What makes a better minibinder for a pyridoxamine 5'-phosphate oxidase N-terminal domain-containing protein?

Target, pyridoxamine 5'-phosphate oxidase N-terminal domain-containing protein (possibly one domain of it): MDVGSAVCEQAQRERIFQGAEDCMKELKAVILDYLSQTKLLQIGTTKNNKPWVATVWFAHDKDFNFYFISHRERRHSDELSENPNVAGTIVAPHTLGSGEKVVGLQFEGVAEEIEDEKELENALDVYYSRYPNADRIPHEQFHNGVACYVIHPKTLVLFDQVDYFDNPRHELKL
Starting minibinder, 65 residues: MSERIRQLLEEAKGESPLVRGLVQRILRDPDMSDDEKIERLRQAQENFRAAGLELDVFKLAEELQ

The predicted pose of the binder on its target:
């Protein structure tokens, strides 16, 4: 009796845990699909308690790393090198305006310059796979004024009133 | 069957309203041709595999029609 009861409780816990893991995979899948349909990202940086926002072309990988290329002298580049804490948005186009159901992604995390050569090569391969018609920046410029940055989100929030009006906010913690 | 119970059953099966909503949005998009919908479903399938989700997007699409 006791052994049978313990086995039943263990099996029930495993089913609940498996259900939660599957829900997380589904949220990851929907967010990856959203990322694949978008190209512009707004990154928020801070310095001296003052926020700044810049718009960049981005690429992503399956692990939710976001990559972008910028000159090191840009304000957002300078600010994130001093304070790596960033937040931002990735918003799909909306055409009707106020009152329209909203779809968008927001995030918080950390950003850094990619300095390791192998990591840089991998990041640039991911980036240019999204933009195969873009002229690749010569590699030597990444040792000078240009850098590739990676954002590592800690929290992603999909807000989707179109498909999920009654419960539009879906949070993924990485 | 109430919406609450239906949602709980889908979560127990590893399917959530998120996946169904995405596929329904593709199927119902009035601005996409059938070929464009098929390509979007293929891309969704690739993203699902990348997330570790084994759900067959095309089978789900058939069930939703």
């Amino acid at each position: 009796m006791d052994v049978g009861s313990a086995v039943c409780e263990q099996a029930q816990r495993e089913r609940i845990f498996q259900g939660a893991e599957d829900c997380m995979k589904e949220l990851k899948a929907v967010i990856l699909d959203y990322l694949s349909q978008t190209k512009l990202l707004q990154i928020g940086t801070t310095k001296n308690n003052k926020p700044w926002v810049a718009t960049v072309w981005f690429a992503h990988d399956k692990d939710f790393n976001f990559y972008f290329i910028s000159h090191r002298e840009r304000r957002h580049s300078d600010e994130l090198s001093e304070n790596p804490n960033v937040a931002g948005t990735i918003v799909a186009p909306h055409t009707l305006g106020s009152g329209e159901k909203v779809v968008g992604l927001q995030f918080e995390g950390v950003a850094e310059e990619i300095e390791d050569e192998k990591e840089l090569e991998n990041a640039l391969d991911v980036y240019y796979s999204r933009y195969p018609n873009a002229d690749r920046i010569p590699h030597e410029q990444f040792h000078n004024g240009v850098a590739c940055y990676v954002i590592h989100p800690k929290t992603l929030v999909l807000f989707d009133q179109v498909d999920y009006f009654d419960n539009p906010r879906h949070e993924l913690k990485l | 069957m109430s919406e609450r119970i239906r949602q709980l059953l889908e979560e127990a099966k590893g399917e959530s309203p998120l996946v169904r909503g995405l596929v329904q949005r593709i199927l119902r998009d009035p601005d996409m041709s059938d070929d464009e919908k098929i390509e979007r479903l293929r891309q969704a399938q690739e993203n699902f595999r990348a997330a570790g989700l084994e759900l067959d997007v095309f089978k789900l699409a058939e069930e939703l029609q």

The site is centred on a target helix running from about Cys23 to Gln37, with a nearby loop around Asp163 and Tyr164. It mixes small nonpolar residues such as Ala29 with acidic ones such as Glu26 and Asp33. In the starting model, the binder's Ser16, Leu18 and Val19 met the target's Glu26, Leu27 and Tyr164. Binder Arg25 paired with target Asp160 and Asp163, and binder helix 3 (Arg40, Gln43, Asn47, Phe48, Ala51) lay along the target helix. Every structure and every verdict on binding here was computed; nothing was tested at the bench. Each mutant below was compared with the parent sequence, meaning the best design up to that point.

1. The first mutant carried p.Ala51Ile, on binder helix 3. It was a poorer predicted binder, so the parent sequence stayed. Ala51 had rested against target Lys28 and Ala29; Ile51 kept both and added Lys25. More contact did not mean a better prediction, perhaps because the bulkier side chain was harder to fit in a close helix-to-helix contact.

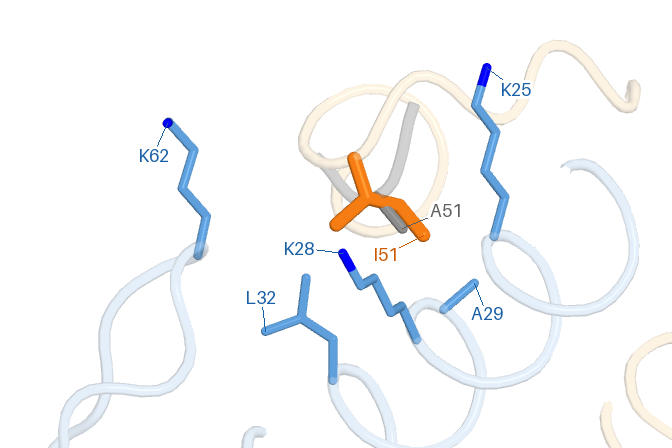
Close-up of p.Ala51Ile near target Lys25, Lys28 and Ala29, with the old side chain in gray, the new one in orange and target residues in blue. Each close-up shows one of several predicted models, with close polar atoms joined by dashes; some don't hold up in repeat predictions, and the text doesn't count them.

2. The next mutant tested p.Asn47Met, also on binder helix 3. The mutation was expected to hurt, and the parent sequence was kept. Asn47 had touched target Leu32 and Asp33 while hydrogen bonding to Asp33 and Ser36. Met47 still touched all three residues but lost both hydrogen bonds, which a nonpolar side chain would not be expected to replace beside polar partners.

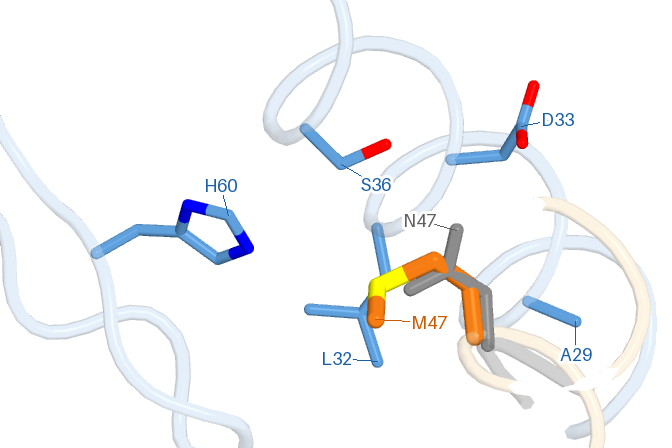
Close-up of p.Asn47Met near target Leu32, Asp33 and Ser36.

3. Here p.Val19Thr was introduced at the start of binder helix 2. It was predicted to destabilize the complex, and the parent sequence remained unchanged. Val19 had packed against target Glu26; Thr19 hydrogen bonded to it instead. Elsewhere, binder Asn47 lost its hydrogen bond to Asp33, while Leu22 and Gln43 gained contacts with Val30 and Ser36. One plausible reading is that the new polar contact did not make up for the lost packing.

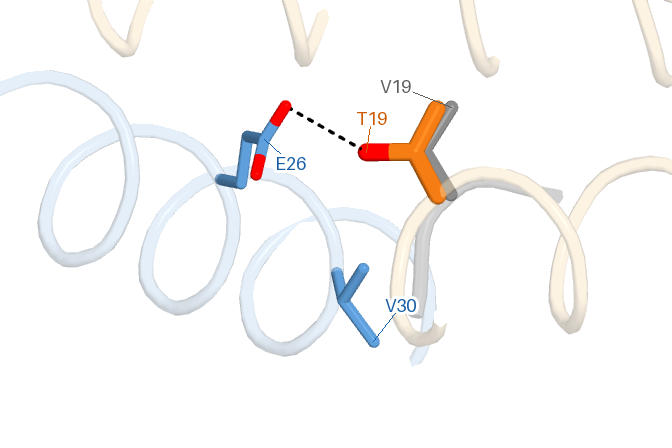
Close-up of p.Val19Thr near target Glu26 and Val30.

4. This mutant combined p.Leu9Met on binder helix 1 with p.Leu22Val on helix 2. It was a better predicted binder and became the parent sequence. Residue 9 had no steady target contact before or after. At position 22, Leu had packed against target Asp33, whereas Val packed against Val30. A nonpolar neighbour may suit this side chain better than a charged one, though the pair was tested together and neither mutation can yet take the credit.

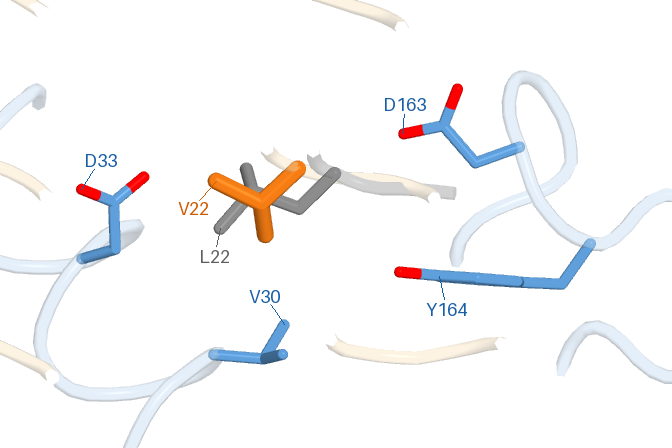
Close-up of p.Leu22Val near target Val30, Asp33, Asp163 and Tyr164.

5. Two helix 3 mutations, p.Asn47Lys and p.Ala50Phe, were made together. The mutant was predicted to be badly damaging, and the parent sequence was retained. Before the change, Asn47 hydrogen bonded to target Asp33 and Ser36, and Ala50 sat just within reach of Leu32 and Lys62. The mutant's modelled placement was too uncertain to read new contacts from, so the cause and each mutation's share stay open.

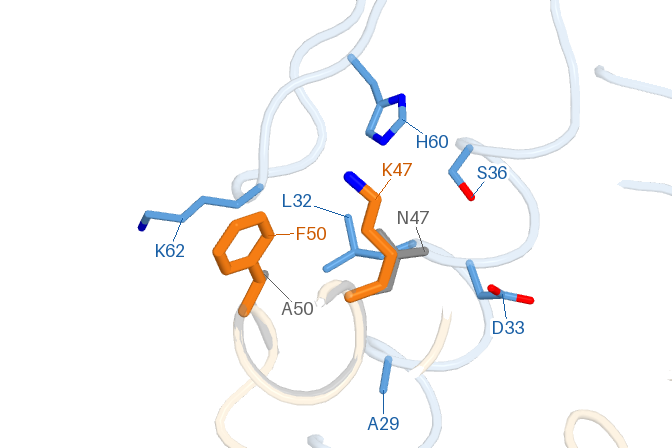
Close-up of p.Asn47Lys and p.Ala50Phe near target Leu32, Asp33, Ser36 and Lys62.

6. The mutations p.Arg25Tyr on helix 2, and p.Ala44Arg and p.Ala50Phe on helix 3, came as a set. Together they were expected to hurt greatly, leaving the parent sequence in place. Arg25 had formed salt bridges with target Asp160 and Asp163, while Ala44 and Ala50 made only marginal contact. Again no reliable placement emerged. Tyr cannot supply the positive charge of Arg, which may have contributed, but the three effects cannot be separated.

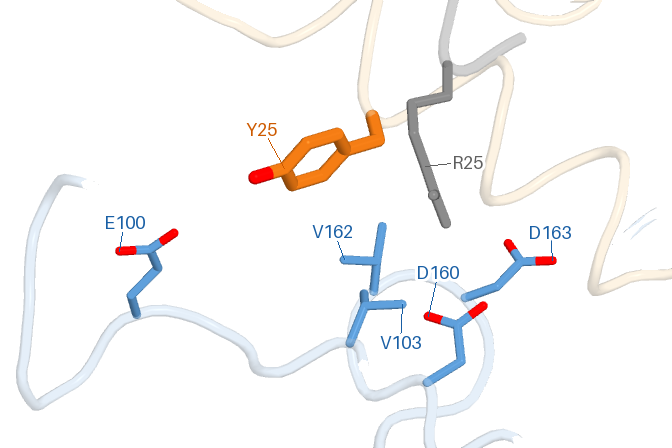
Close-up of p.Arg25Tyr near target Asp160, Val162 and Asp163.

7. A single mutation, p.Gly21Pro, was made near the start of binder helix 2. It was predicted to stabilize the complex by a large margin and entered the parent sequence. Gly21 had only grazed target Asp163 and Tyr164; Pro21 packed against both. Backbone hydrogen bonds from binder Leu18 and Val19 to Glu26 also appeared, while Ser16 lost its hydrogen bond to Glu26 and Arg25 its salt bridge to Asp160. Proline's added nonpolar surface, beside an aromatic residue, is a reasonable explanation.

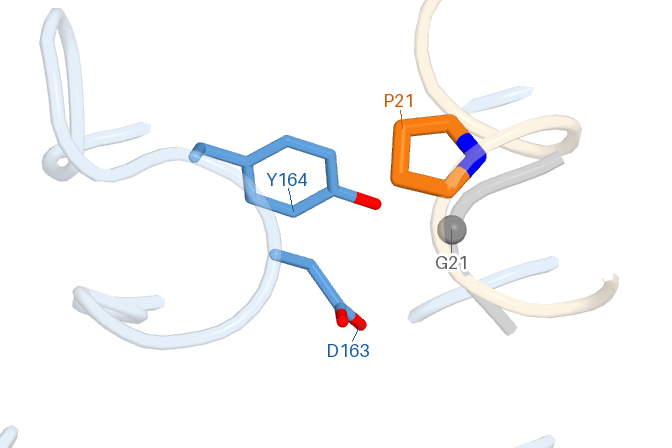
Close-up of p.Gly21Pro near target Asp163 and Tyr164.

8. Next came p.Asn47Arg on helix 3 with p.Leu53Gly in the loop after it. This double mutant was a far poorer predicted binder, and the parent sequence stood. Arg47 kept the contacts with target Leu32 and Asp33, formed a salt bridge with Asp33 and hydrogen bonded to Ser36. Leu53, however, had packed against Lys25, Glu26 and Ala29, and Gly53 only brushed Lys25. Losing that side chain may explain part of the drop, but this mutant alone does not divide the blame.

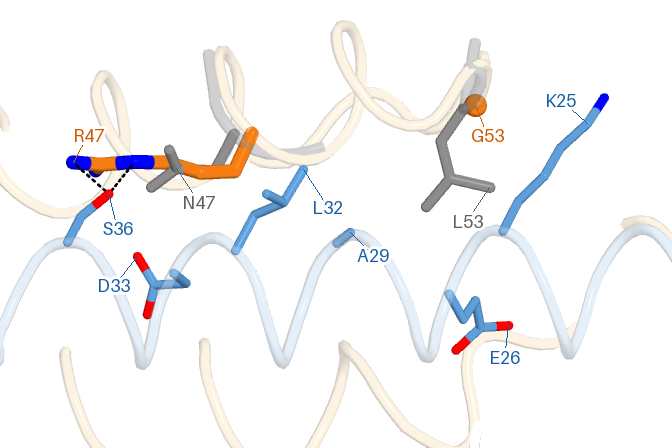
Close-up of p.Asn47Arg and p.Leu53Gly near target Lys25, Glu26, Ala29, Asp33 and Ser36.

9. This mutant carried p.Met9Leu, p.Asn47Asp and p.Ala50Glu. It was predicted to be damaging, so the parent sequence did not change. Met9 had been only marginally near target Arg15, and Leu9 had no steady contact. Asp47 kept its hydrogen bond to Ser36 but placed a negative charge close to target Asp33; Glu50 packed against Lys62. Repulsion at Asp33 is a likely contributor, though three mutations changed at once.

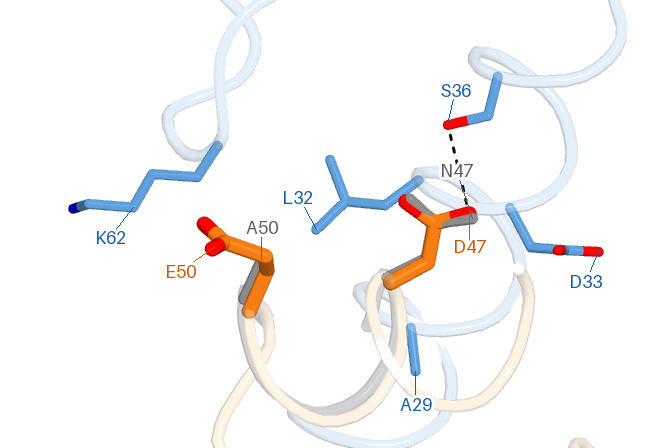
Close-up of p.Asn47Asp and p.Ala50Glu near target Leu32, Asp33, Ser36 and Lys62.

10. On helix 3, p.Gln43Val and p.Phe48Trp were paired. The pair was predicted to be tolerated, with about the same standing as the parent sequence, which was kept. Val43 lost the hydrogen bond to target Gln37, and Trp48 still packed against Ala29 but no longer against Asp33. Trp is also large and aromatic, so it may have preserved the useful part of Phe48's contact.

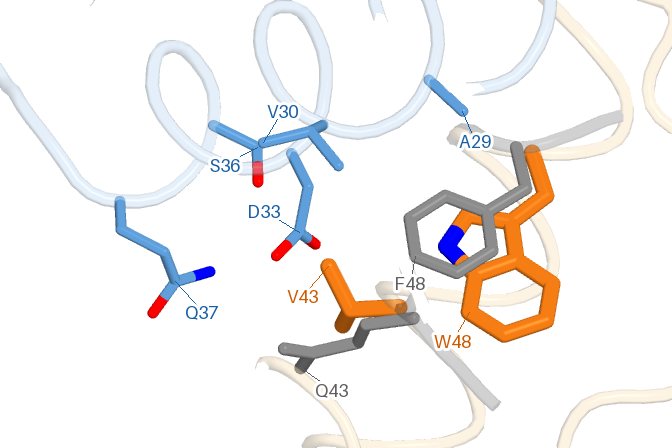
Close-up of p.Phe48Trp and p.Gln43Val near target Ala29, Asp33, Ser36 and Gln37.

11. The mutations p.Pro17Glu, p.Leu18Met and p.Arg25Val were tested together. The result was predicted to destabilize the complex severely, and the parent sequence was unaltered. Pro17 had packed against target Glu26, which Glu17 barely reached. Met18 kept Leu18's contacts and added His170. Val25 lost the salt bridge to Asp163. The loss of that charge pairing is one probable factor, but none of the three was isolated.

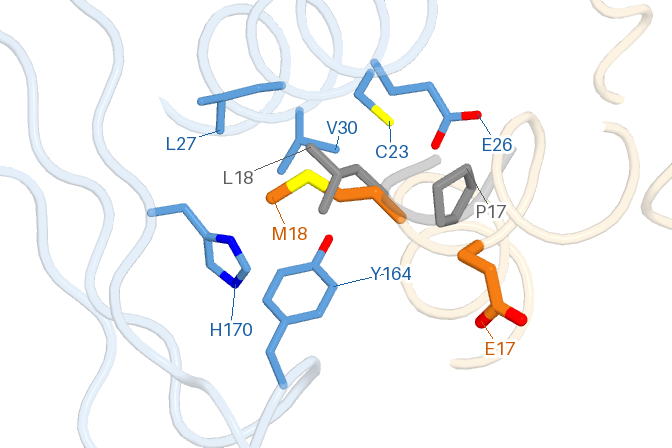
Close-up of p.Leu18Met and p.Pro17Glu near target Glu26, Leu27, Tyr164 and His170.

12. A lone mutation, p.Glu11Gln, was placed on binder helix 1. It was expected to make no real difference, and the parent sequence carried on. Neither Glu11 nor Gln11 had a steady target contact; the only gain was binder Met9 touching target Gly19. A side chain away from the interface would be expected to matter little.

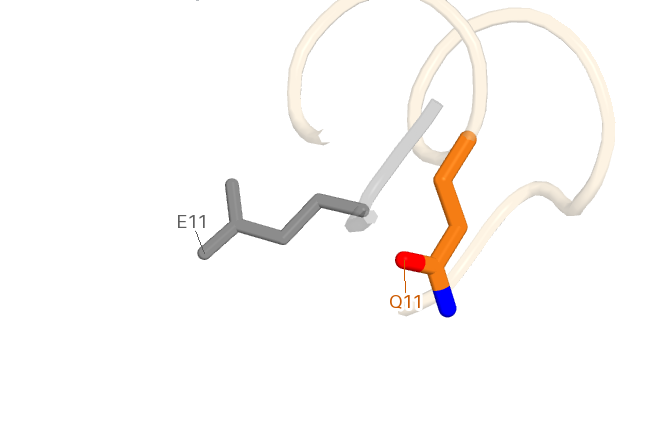
Close-up of p.Glu11Gln, with the old binder laid onto the new pose and no target residue close enough to be drawn.

13. The next pair was p.Glu11Ser and p.Gln43Glu. It too was predicted to be tolerated, with no clear change, so the parent sequence was not replaced. Residue 11 again had no steady contact. Glu43 retained the hydrogen bond to target Gln37, while binder Pro17 lost its packing on Glu26. The preserved hydrogen bond fits the neutral result.

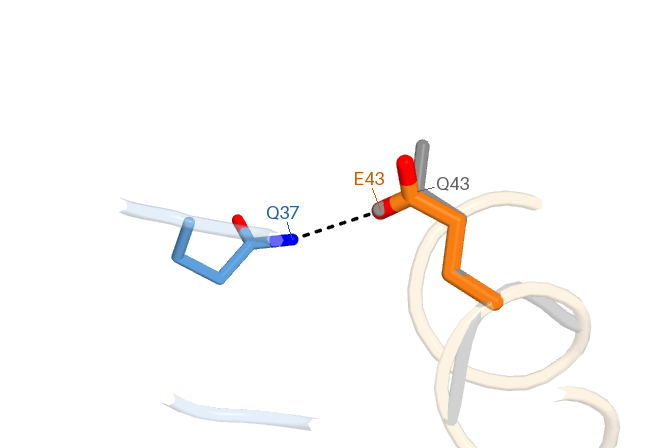
Close-up of p.Gln43Glu near target Gln37.

14. At position 25 on helix 2, p.Arg25Glu was made alone. The mutant was a poorer predicted binder, and the parent sequence held. Arg25 had packed against target Asp163 and formed a salt bridge with it. Glu25 touched Val162 and Asp163, but brought one negative charge close to another. Replacing attraction with repulsion is the likely reason.

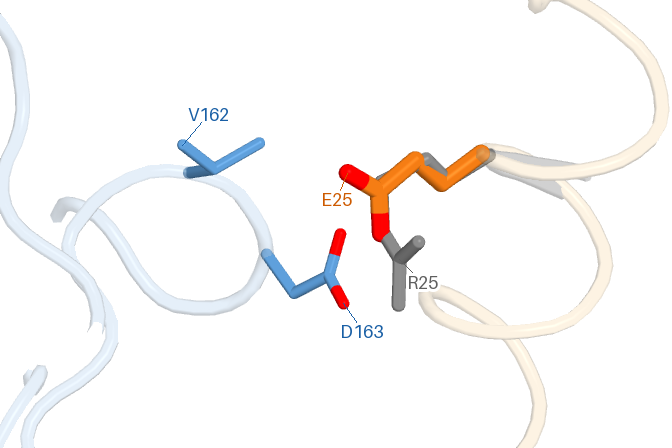
Close-up of p.Arg25Glu near target Val162 and Asp163.

15. This mutant joined p.Glu11Leu on helix 1 to p.Phe48Val on helix 3. The combination was predicted to be neutral, and the parent sequence was kept. Leu11 gained packing on target Val3 and Val7, whereas Val48 only skimmed Ala29, where Phe48 had packed on Ala29 and Asp33. New nonpolar contact at one end may have offset the loss at the other, but the pair does not prove it.

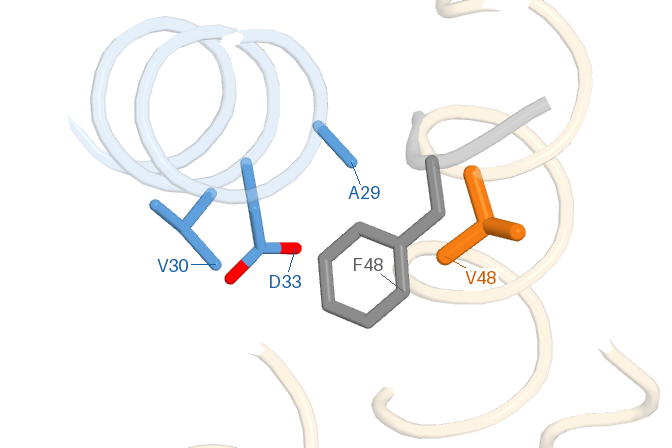
Close-up of p.Phe48Val near target Ala29, Val30 and Asp33.

16. Three mutations were combined here: p.Glu11Ser, p.Leu18Phe and p.Arg40Ala. Together they were expected to hurt, and the parent sequence was retained. Phe18 kept its backbone hydrogen bonds to target Glu26 and Tyr164 and spread onto Cys23, Val30 and His170. Ala40 lost everything Arg40 had offered: the salt bridge to Asp33 and the contacts with Gln37. That missing charge may have outweighed the aromatic gain, although the set leaves this unproven.

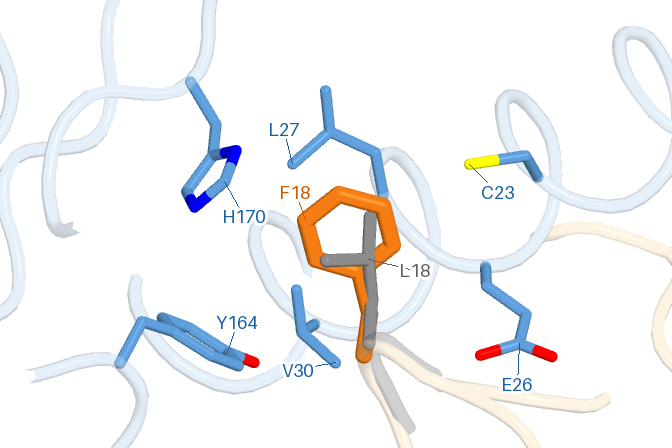
Close-up of p.Leu18Phe near target Cys23, Glu26, Leu27, Val30, Tyr164 and His170.

17. On its own this time, p.Asn47Arg was returned to helix 3. It was predicted to be damaging, and the parent sequence remained. Arg47 packed against target Leu32, Asp33 and Ser36 and hydrogen bonded to Ser36, but not to Asp33 as Asn47 had. Asn's smaller size may suit the spot better. The same mutation with p.Leu53Gly had fared worse still, which suggests that glycine at 53 carried an added predicted cost.

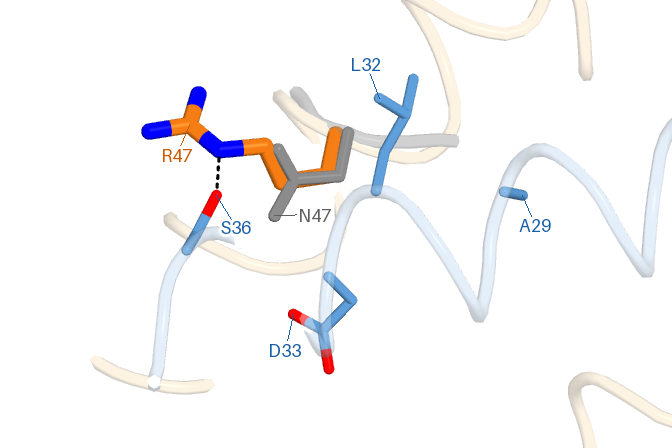
Close-up of p.Asn47Arg near target Leu32, Asp33 and Ser36.

18. This mutant brought together p.Glu11Lys on helix 1, p.Gln24Glu on helix 2 and p.Leu53Val in the loop after helix 3. It was predicted to be advantageous and became the parent sequence. Residues 11 and 24 had no steady target contact in either version, and Val53 kept Leu53's packing on Lys25, Glu26 and Ala29. Binder Ser16 regained a hydrogen bond to Glu26, and Pro17 shifted from Glu26 to Val3 and Gly4, while the backbone hydrogen bonds from Leu18 and Val19 to Glu26 were lost. These contacts do not single out a cause.

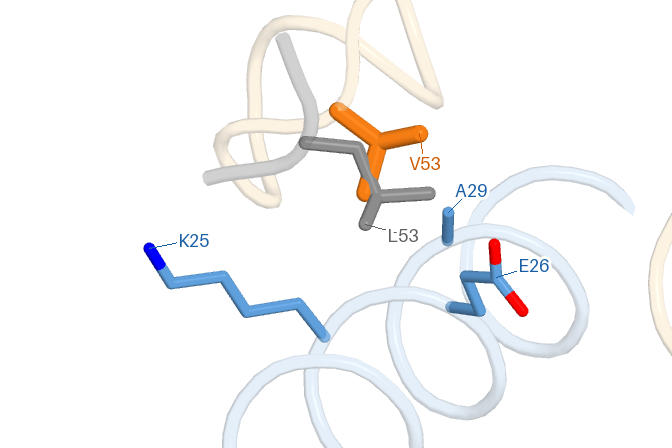
Close-up of p.Leu53Val near target Lys25, Glu26 and Ala29.

19. Finally, p.Val22Leu restored the original residue on helix 2. It was a much poorer predicted binder, and the parent sequence stood. Leu22 still packed against target Val30 but also met Asp33 again, and binder Ser16 lost its hydrogen bond to Glu26. The smaller Val may fit better here, though the contacts hardly account for so large a drop.

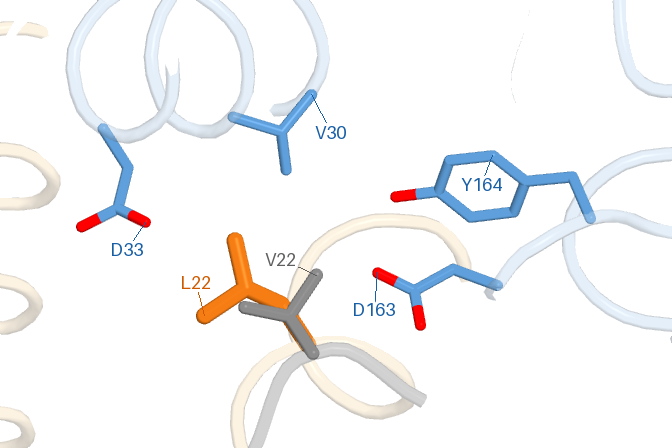
Close-up of p.Val22Leu near target Val30, Asp33, Asp163 and Tyr164.

The best design overall was therefore the mutant from paragraph 18, carrying p.Leu9Met, p.Glu11Lys, p.Gly21Pro, p.Leu22Val, p.Gln24Glu and p.Leu53Val. It was a far better predicted binder than the starting design.

Final minibinder: MSERIRQLMEKAKGESPLVRPVVERILRDPDMSDDEKIERLRQAQENFRAAGVELDVFKLAEELQ

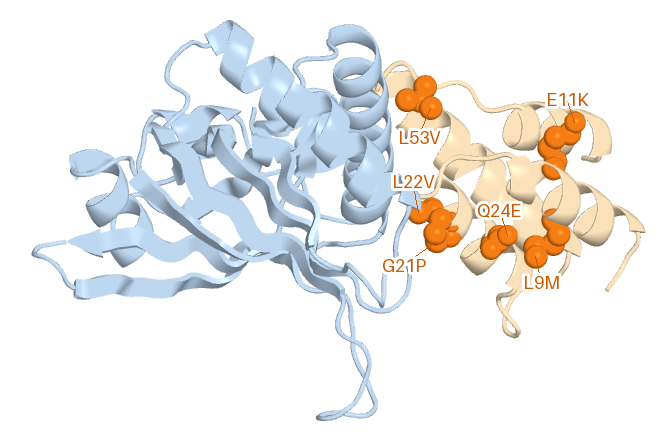
The whole final complex, with the target in pale blue, the binder in pale orange and the side chains that differ from the start as orange spheres.

What does this target want from a binder? The predictions favor a compact nonpolar patch on binder helix 2: Pro21 against target Asp163 and Tyr164, Val22 against Val30, and Val19 against Glu26. Pro21 has the clearest support, having been tested alone, and the reversal at 22 supports Val over Leu. Position 25 favors a positive charge facing Asp163; Glu was unfavorable alone, and Tyr and Val appeared only in poor combinations.

On binder helix 3, keep Asn47, which can hydrogen bond to Asp33 and Ser36. Met and Arg each hurt alone, and Lys and Asp did poorly in company. Keep Ala51 small. Arg40 probably deserves its place opposite Asp33, though its loss was never tested alone. Positions 43 and 48 looked more forgiving, but only in paired mutants. At 53, a nonpolar side chain looks preferable to glycine. Position 11, away from the main contacts, accepted Gln without a clear change. Above all, avoid negative charge near Asp33 or Asp163, and do not assume that more contact means a better prediction: Ile51 and Leu22 both argued against it.